A phenylalanine flanked by two lysines sits in a loop of the target, a Rieske (2Fe-2S) protein from Acinetobacter, of which the sequence here may be a single domain. The binder is a nanobody modelled against this loop and the surface around it.

Target: MQAHSLISWSSLKPLQPAYALAVNVDLMVLRLEDDDAEQVVVMYGRCQHRGALMADAHIQGDKIVCGLHGSHYIYKTGINPRYLNKNLQKFKAWGRERSGFCRFRRN

Starting nanobody: EVQLQASGGGLVQAGGSLRLSCAASRSISDFNVMGWYRQAPGKQRELVASISSSGGTYYPDSVKGRFAISRDNAENTVYLQMNSLKPEDTAVYYCNTTLWNGKQFWGQGTQVTVSS

Backbone model:
Amino acid sequence: MQAHSLISWSSLKPLQPAYALAVNVDLMVLRLEDDDAEQVVVMYGRCQHRGALMADAHIQGDKIVCGLHGSHYIYKTGINPRYLNKNLQKFKAWGRERSGFCRFRRN
Amino acid sequence: EVQLQASGGGLVQAGGSLRLSCAASRSISDFNVMGWYRQAPGKQRELVASISSSGGTYYPDSVKGRFAISRDNAENTVYLQMNSLKPEDTAVYYCNTTLWNGKQFWGQGTQVTVSS
């Protein structure tokens, strides 16, 4: 079980989805606001509807919304609240100021 | 390999409260997400509360302000406090977990019946 560097921490803006590629998997990286207990969320980066990149999605309330057909997911968990079998897997992730990189661990 | 035991359902008058419990067979500190879902007859199972490993919660509008999810890592248990219950909350309630590898496990349901 190995941690992987994904993307420069300084390149991330709060609540702006970003793309990363790791271990041949497209990922969506979302830096959270500084007052959040969680620094960053990393999830599978392709919408379950037609595979649109979630890095191109937008944030609306508690949700990240795919632009193609409006599929939406709870961005802190990856849950699709409408369709139980359409979740996006969330991975363990963190950011460190000293490392300069957002990192994740595939389980 | 995860067993979840949901309990605490029952019959309650509208406006009343119930507390559901979901006991896990292993440490819930290892879970990515835990949640409560419900299914009324003839309807699809729907999410009513979730809690992430970091403690972040989510509720759909239909229960927001009335339901509260919480976890007790020492007891390996997740709770759903349901207040101001309405007849439309009548359903079988299921707890669920998602592990960090993406695998999901479901508990057996517990019936909640809200009479008017």
């Amino acid at each position: 079980m190995q941690a992987h560097s994904l993307i420069s921490w300084s390149s991330l803006k709060p609540l702006q989805p970003a793309y990363a590629l790791a271990v041949n998997v497209d990922l969506m990286v979302l830096r959270l606001e500084d007052d959040d207990a969680e620094q960053v969320v990393v999830m599978y980066g392709r919408c379950q509807h037609r595979g649109a990149l979630m890095a191109d999605a937008h944030i609306q309330g508690d949700k990240i919304v795919c632009g193609l057909h409006g599929s939406h997911y709870i961005y802190k968990t990856g849950i699709n609240p409408r369709y139980l079998n359409k979740n996006l897997q969330k991975f363990k992730a963190w950011g460190r100021e000293r490392s300069g990189f957002c990192r994740f661990r595939r389980n | 390999e995860v067993q979840l035991q949901a309990s605490g359902g029952g019959l309650v008058q509208a406006g009343g409260s119930l507390r559901l419990s979901c006991a896990a067979s292993r440490s819930i500190s290892d879970f990515n997400v835990m949640g409560w879902y419900r299914q009324a007859p003839g309807k699809q199972r729907e999410l009513v509360a979730s809690i992430s490993s970091s403690g972040g919660t989510y509720y759909p509008d239909s229960v927001k302000g009335r339901f509260a999810i919480s976890r007790d890592n020492a007891e390996n248990t997740v709770y759903l406090q349901m207040n101001s219950l309405k007849p439309e909350d009548t359903a079988v309630y299921y707890c669920n977990t998602t592990l960090w590898n993406g695998k999901q496990f479901w508990g057996q349901g517990t019936q909640v019946t809200v009479s008017s």

Every structure and every shift in binding here is computed, not measured. Numbering runs sequentially along each chain and follows no antibody scheme.

At the start, the nanobody's CDR3 loop lays Trp100 against target Lys90, Phe91 and Lys92. In CDR1, Asn32 hydrogen-bonds to the backbone of target Lys90, and Val33 rests on target Thr77. In CDR2, Ser54 hydrogen-bonds to target Glu38, and Tyr58 covers target Lys63 and Ile74. Framework residues Tyr37 and Arg45 meet target Leu84. Each mutant is made from the best design so far and compared with it.

What does G102N do, giving a CDR3 glycine a short amide side chain?

Prediction: The mutant is predicted to bind more tightly and is carried forward. Glycine only grazes target Gln89, whereas asparagine rests against it, plausibly filling space with a group that suits this polar neighbour.

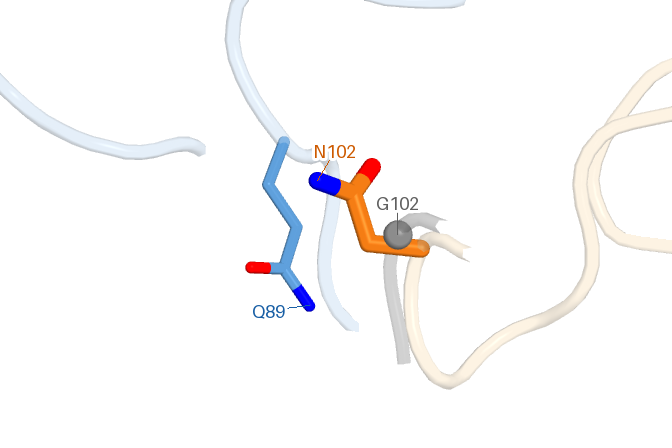
G102N beside target Gln89, with the old side chain in gray, the new in orange and target residues in blue. Throughout, dashed lines are the polar contacts of just the one model drawn; the description keeps to bonds found in a majority of the models.

How does V33I/W100H fare, enlarging a CDR1 side chain and shrinking a CDR3 ring?

Prediction: The pair is computed to be strongly unfavorable. Val33 lay on target Thr77 and Trp100 on target Phe91 and Lys92, but the mutant cannot be placed reliably. Crowding at 33 or lost ring surface at 100 could be responsible.

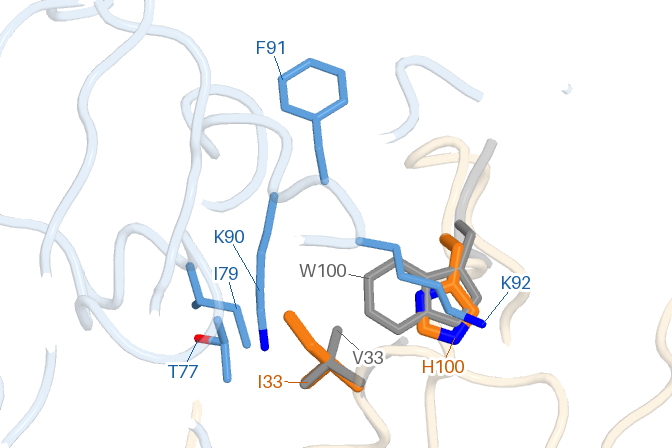
V33I/W100H laid onto the earlier pose, near target Thr77, Phe91 and Lys92.

What follows from S50R/S54L/Y58F, all in CDR2?

Prediction: Binding is predicted to weaken greatly, with no dependable pose. Leucine cannot make Ser54's hydrogen bond to target Glu38, phenylalanine removes the hydroxyl from a ring lying on target Asp62, Lys63 and Ile74, and arginine adds bulk near target Thr77 and Ile79. Any of these might matter.

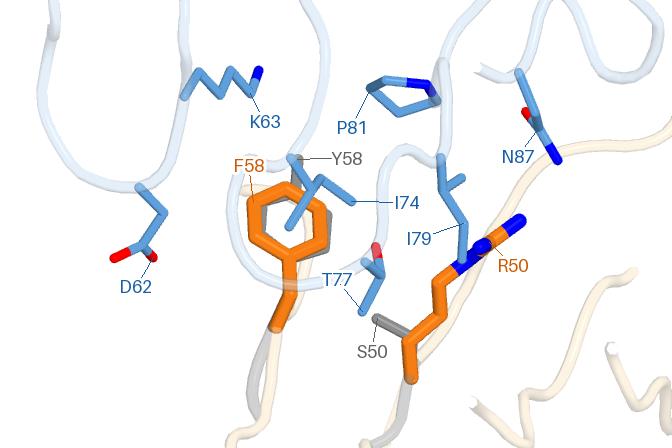
S50R/Y58F laid onto the earlier pose, near target Asp62, Lys63, Ile74, Thr77 and Ile79.

What about W100Y, exchanging one large aromatic for another?

Prediction: Computed binding is essentially unchanged, and Trp100 stays. Tyrosine keeps the contacts with target Phe91 and Lys92, touches target Lys90 and makes a backbone hydrogen bond to target Gln89. Either ring seems broad enough for the phenylalanine and the lysines' hydrocarbon stems.

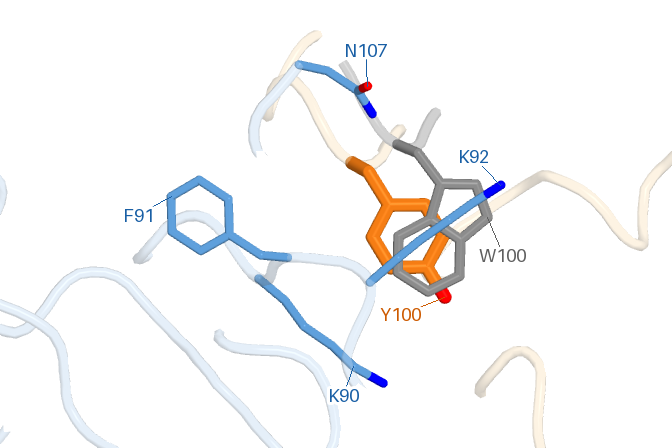
W100Y beside target Lys90, Phe91 and Lys92.

How does Y58I do, replacing a CDR2 ring with a branched hydrocarbon?

Prediction: This mutant is predicted to bind far more weakly. Tyrosine spanned target Asp62, Lys63 and Ile74, and with isoleucine no trustworthy complex emerges. Being hydrophobic is apparently not enough on this partly charged patch, which may need tyrosine's reach, flat face or hydroxyl.

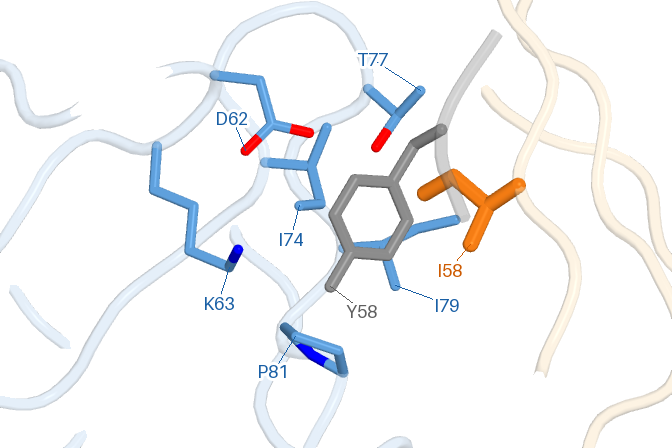
Y58I beside target Asp62, Lys63 and Ile74.

What happens when N102Q lengthens the CDR3 amide by one carbon?

Prediction: The change is computed to be highly unfavorable. Glutamine still lies against target Gln89. Elsewhere, binder Arg45 leaves target Leu84, while new contacts form with target Ile79 and Lys90. These exchanges do not readily explain so large a loss.

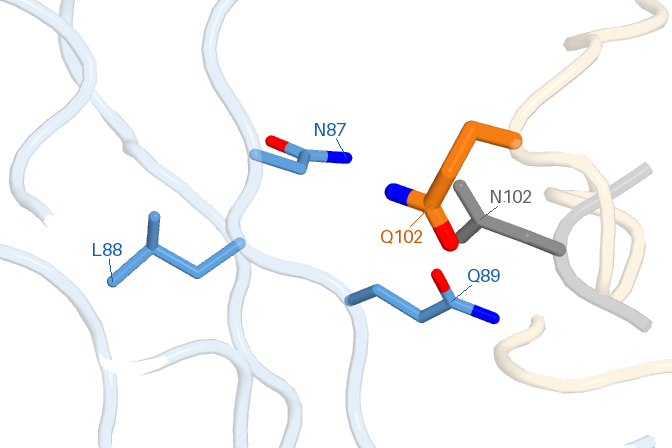
N102Q beside target Asn87, Leu88 and Gln89.

What comes of N32W/V33T/Y58M, spread over CDR1 and CDR2?

Prediction: Much weaker binding is predicted, and the pose is uncertain. Bulky tryptophan replaces the amide that bonded to the backbone of target Lys90, threonine adds polarity beside target Thr77, and methionine replaces the ring on target Lys63 and Ile74. That ring loss recalls Y58I, though the effects cannot be separated.

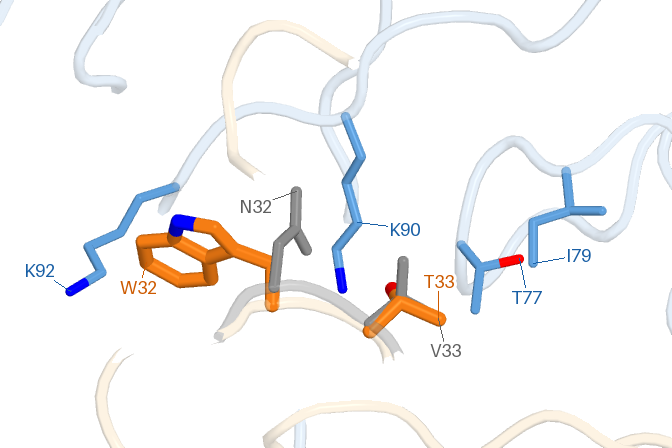
N32W/V33T laid onto the earlier pose, near target Thr77, Ile79 and Lys90.

How does Y58L/N102Y fare, removing a tyrosine from CDR2 and adding one to CDR3?

Prediction: The mutant is predicted to bind more weakly, in a different orientation. Leu58 keeps target Lys63 but trades target Asp62 and Ile74 for His72 and Pro81. Position 102 leaves target Gln89 for Thr77 and Ile79. The new contacts apparently do not repay those given up.

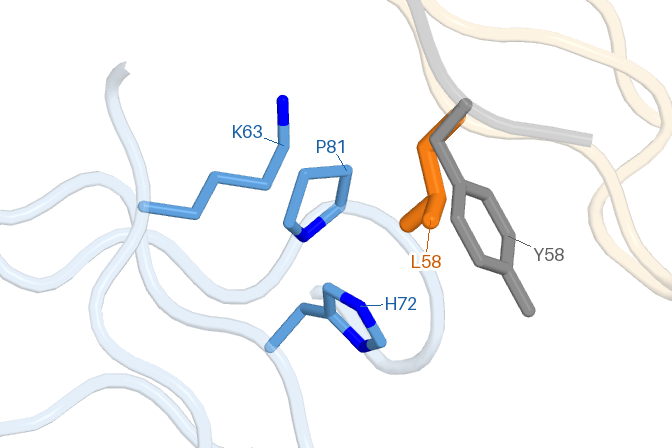
Y58L with the old binder laid onto the new pose, near target Lys63, His72 and Pro81.

What does W100Q do, putting a flexible amide in place of the indole?

Prediction: It is predicted to weaken binding sharply. The ring that covered target Phe91 and Lys92 is gone, and no convincing pose remains. Since tyrosine is tolerated here, the likely requirement is a broad aromatic face.

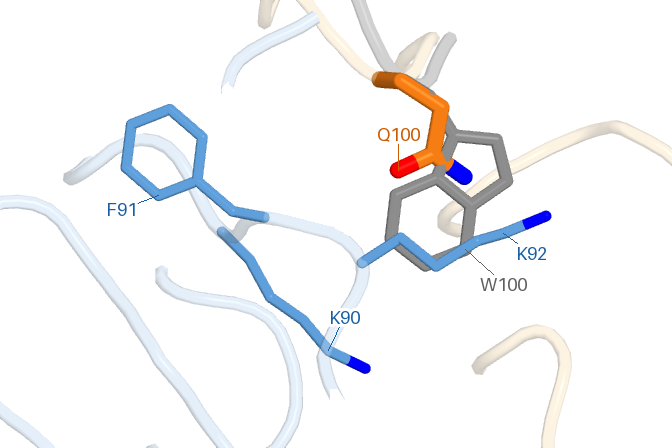
W100Q laid onto the earlier pose, near target Lys90, Phe91 and Lys92.

What about V33A/G56S, trimming a CDR1 side chain and adding a CDR2 hydroxyl?

Prediction: The pair is computed to be favorable and joins the best design so far. Where glycine only brushed target Lys76, Ser56 touches it and forms a hydrogen bond, a natural pairing of hydroxyl and amine. Ala33 still meets target Thr77. Binder Asn32 moves its hydrogen bond from the backbone of target Lys90 to that of Thr77, and binder Leu47 reaches target Pro81. Both changes may contribute.

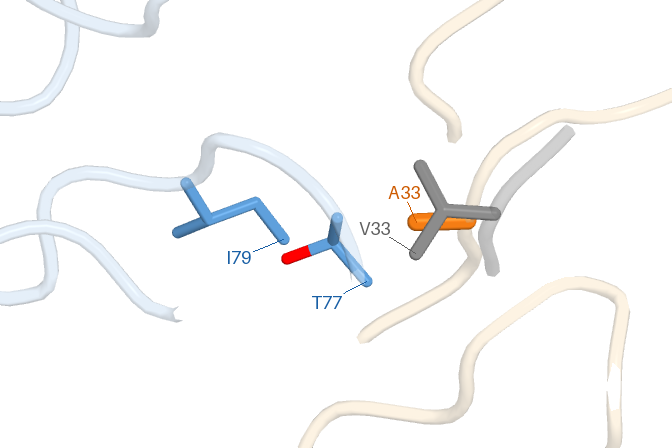
V33A beside target Thr77 and Ile79.

How does N32S/Y58N do, with smaller polar residues in CDR1 and CDR2?

Prediction: The mutant is predicted to bind much more weakly and has no reliable placement. Serine may fall short of Asn32's bond to target Thr77, and asparagine is unlikely to cover target Asp62, Lys63, Ile74 and Pro81 as Tyr58 does.

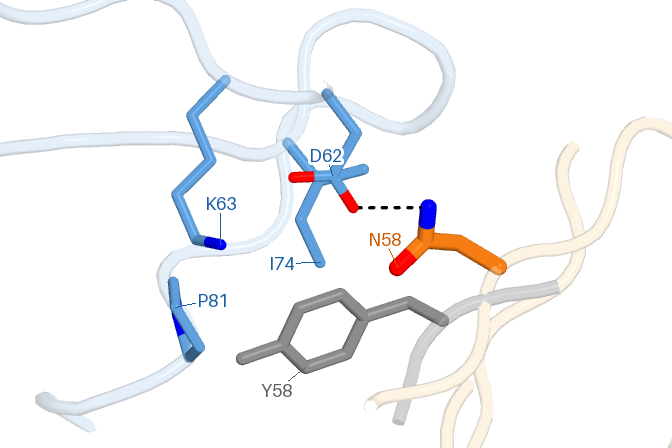
Y58N beside target Asp62, Lys63, Ile74 and Pro81.

What results from S50P/S54G/N102Y, replacing two CDR2 serines and the CDR3 amide?

Prediction: These changes are predicted to weaken binding, and the nanobody docks differently. Gly54 loses the hydrogen bond to target Glu38, while position 50 remains marginal. Tyr102 keeps the bond that Asn102 now makes to the backbone of target Asn87, but leaves target Gln89 for Gln48 and Asn85. The lost bond is one possible cost.

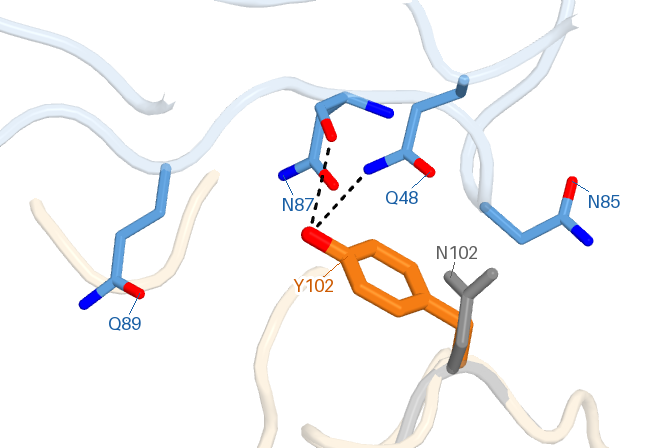
N102Y with the old binder laid onto the new pose, near target Gln48, Asn85, Asn87 and Gln89.

What does N101D do, adding a negative charge to CDR3?

Prediction: The change is computed to be neutral and is not kept. Asparagine skims target Gln89, and the similarly shaped aspartate skims target Gln89 and Asn107, probably too lightly to matter.

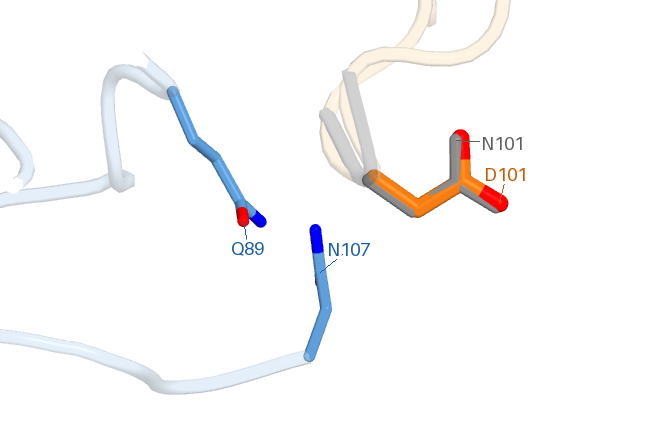
N101D beside target Gln89 and Asn107.

And L99G, which removes a CDR3 side chain?

Prediction: Predicted binding stays about level, so the best design so far stands. Neither residue has a lasting contact with the target, and binder Ser52 slips off target Lys76 at no evident cost.

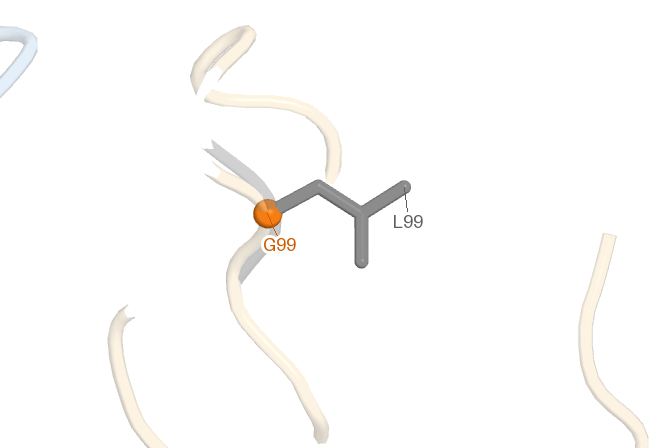
L99G, with no target residue close enough to be drawn.

How does N101Y fare, placing a second ring beside binder Trp100?

Prediction: It is computed to be very unfavorable. Tyr101 makes a backbone hydrogen bond to target Gln89, which asparagine hardly reached, but the pose shifts. Binder Asn32 loses its bond to target Thr77, and binder Ser56 switches its bond from target Lys76 to Glu38. Accommodating the ring seems to disturb the other loops.

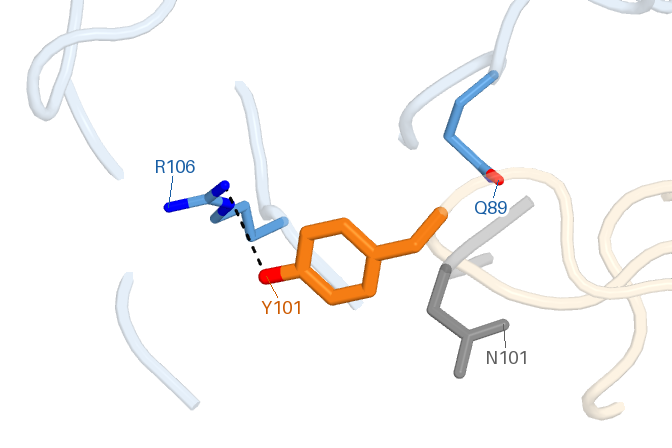
N101Y with the old binder laid onto the new pose, near target Gln89 and Arg106.

What happens when S53D puts a carboxylate in CDR2?

Prediction: Little difference in binding is predicted, and Ser53 stays. Serine scarcely reached target Lys90, whereas aspartate forms a salt bridge with it but also sits near the negative target Glu38. Attraction and repulsion may cancel.

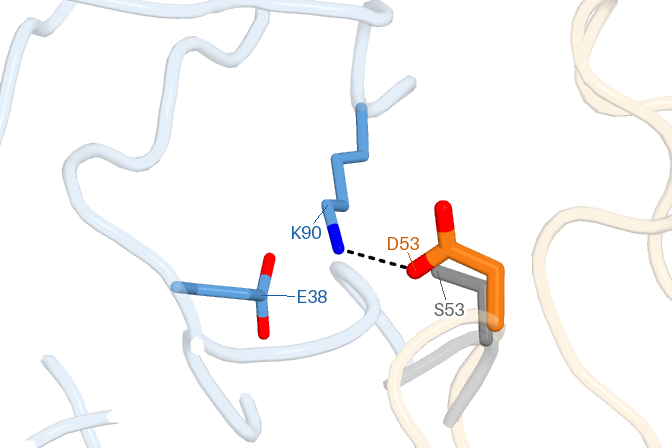
S53D beside target Glu38 and Lys90.

What comes of T98I/L99G/N101D, all in CDR3?

Prediction: The combination is predicted to strengthen binding, and all three changes are kept. Thr98 only grazed target Asn87, but Ile98 settles against target Ile79, hydrocarbon on hydrocarbon. Gly99 and Asp101 make little or no contact, and each was neutral alone. That points to Ile98, although the changes may cooperate.

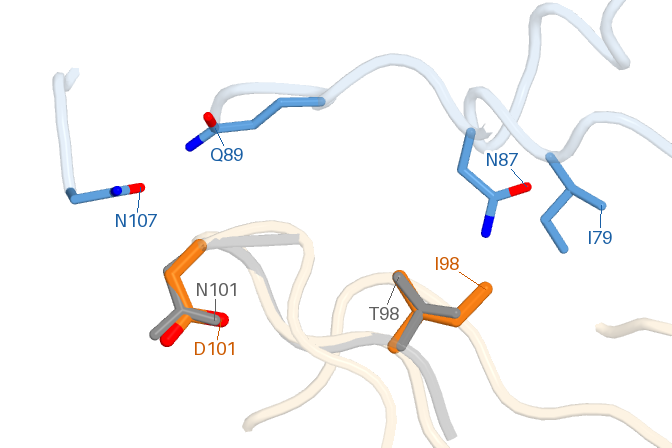
T98I/N101D beside target Ile79, Asn87, Gln89 and Asn107.

How does S56W/I98Q/N102Y do, bringing two rings and an amide to CDR2 and CDR3?

Prediction: The mutant is predicted to bind more weakly. Trp56 spreads over target Asp62, Ile74 and Lys76 but lacks serine's hydrogen bond. Gln98 leaves target Ile79 to bond with target Asn87, and Tyr102 adds target Gln48 and Leu88 to that position's contacts. Touching more residues apparently fails to replace well-matched pairings.

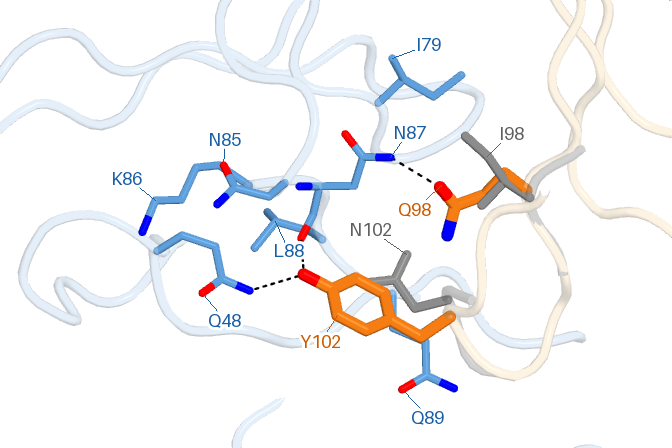
I98Q/N102Y beside target Gln48, Ile79, Asn87, Leu88 and Gln89.

What about F31L/A33I/D101N, altering two CDR1 residues and restoring a CDR3 amide?

Prediction: Binding is computed to be far weaker. Position 31 still has no steady contact, position 101 remains peripheral, and Ile33 meets target Thr77 as alanine did. However, binder Asn32 moves its bond from target Thr77 back to Lys90, and binder Leu47 loses target Pro81. This reverses the rearrangement seen with V33A/G56S, suggesting that bulk at 33 hinders close seating.

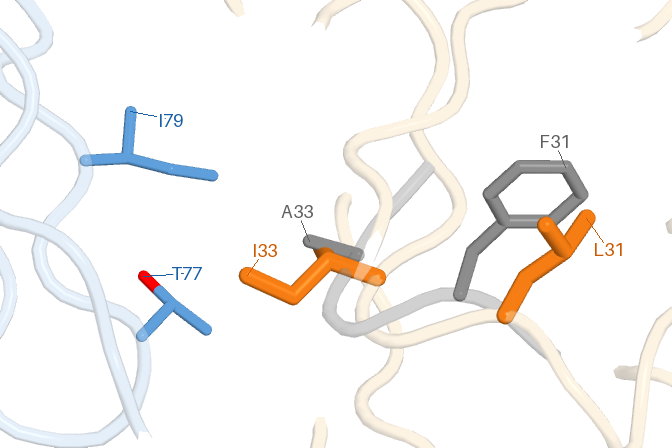
F31L/A33I beside target Thr77 and Ile79.

The best design overall carries V33A/G56S/T98I/L99G/N101D/G102N. It is predicted to bind far more tightly than the starting nanobody, with a confidently modelled interface.

Final nanobody: EVQLQASGGGLVQAGGSLRLSCAASRSISDFNAMGWYRQAPGKQRELVASISSSGSTYYPDSVKGRFAISRDNAENTVYLQMNSLKPEDTAVYYCNTIGWDNKQFWGQGTQVTVSS

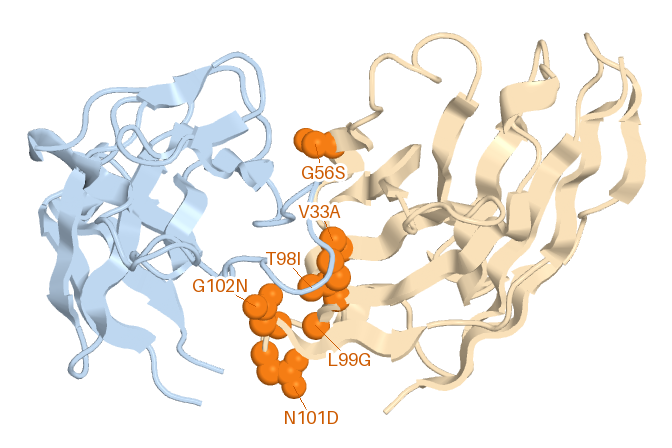
The final complex, with the target pale blue, the binder pale orange and side chains that differ from the start as orange spheres.

Against this target, the predictions favor a binder with two aromatic anchors: tyrosine at 58, across target Asp62, Lys63, Ile74 and Pro81, and tryptophan or tyrosine at 100, on target Lys90, Phe91 and Lys92. Around them they favor short polar side chains, most clearly Asn102 at target Asn87 and Gln89. Asn32 at target Thr77, Ser54 at target Glu38 and Ser56 at target Lys76 fit that pattern, though these positions were only changed alongside others. The same caution applies to a small residue at 33 and a hydrophobic one at 98, facing target Ile79. Binder Tyr37, Arg45, Gln104 and Trp106 gather at target Leu84, and binder Leu47 meets target Pro81, but none of these was varied.

The predictions disfavor giving up either aromatic anchor, lengthening the amide at 102, placing a large ring at 101 and, less certainly, adding bulk at 33. They offer no reward for a negative charge at 53, where target Glu38 lies near Lys90, and they suggest that a new contact helps mainly when it leaves the rest of the interface well seated.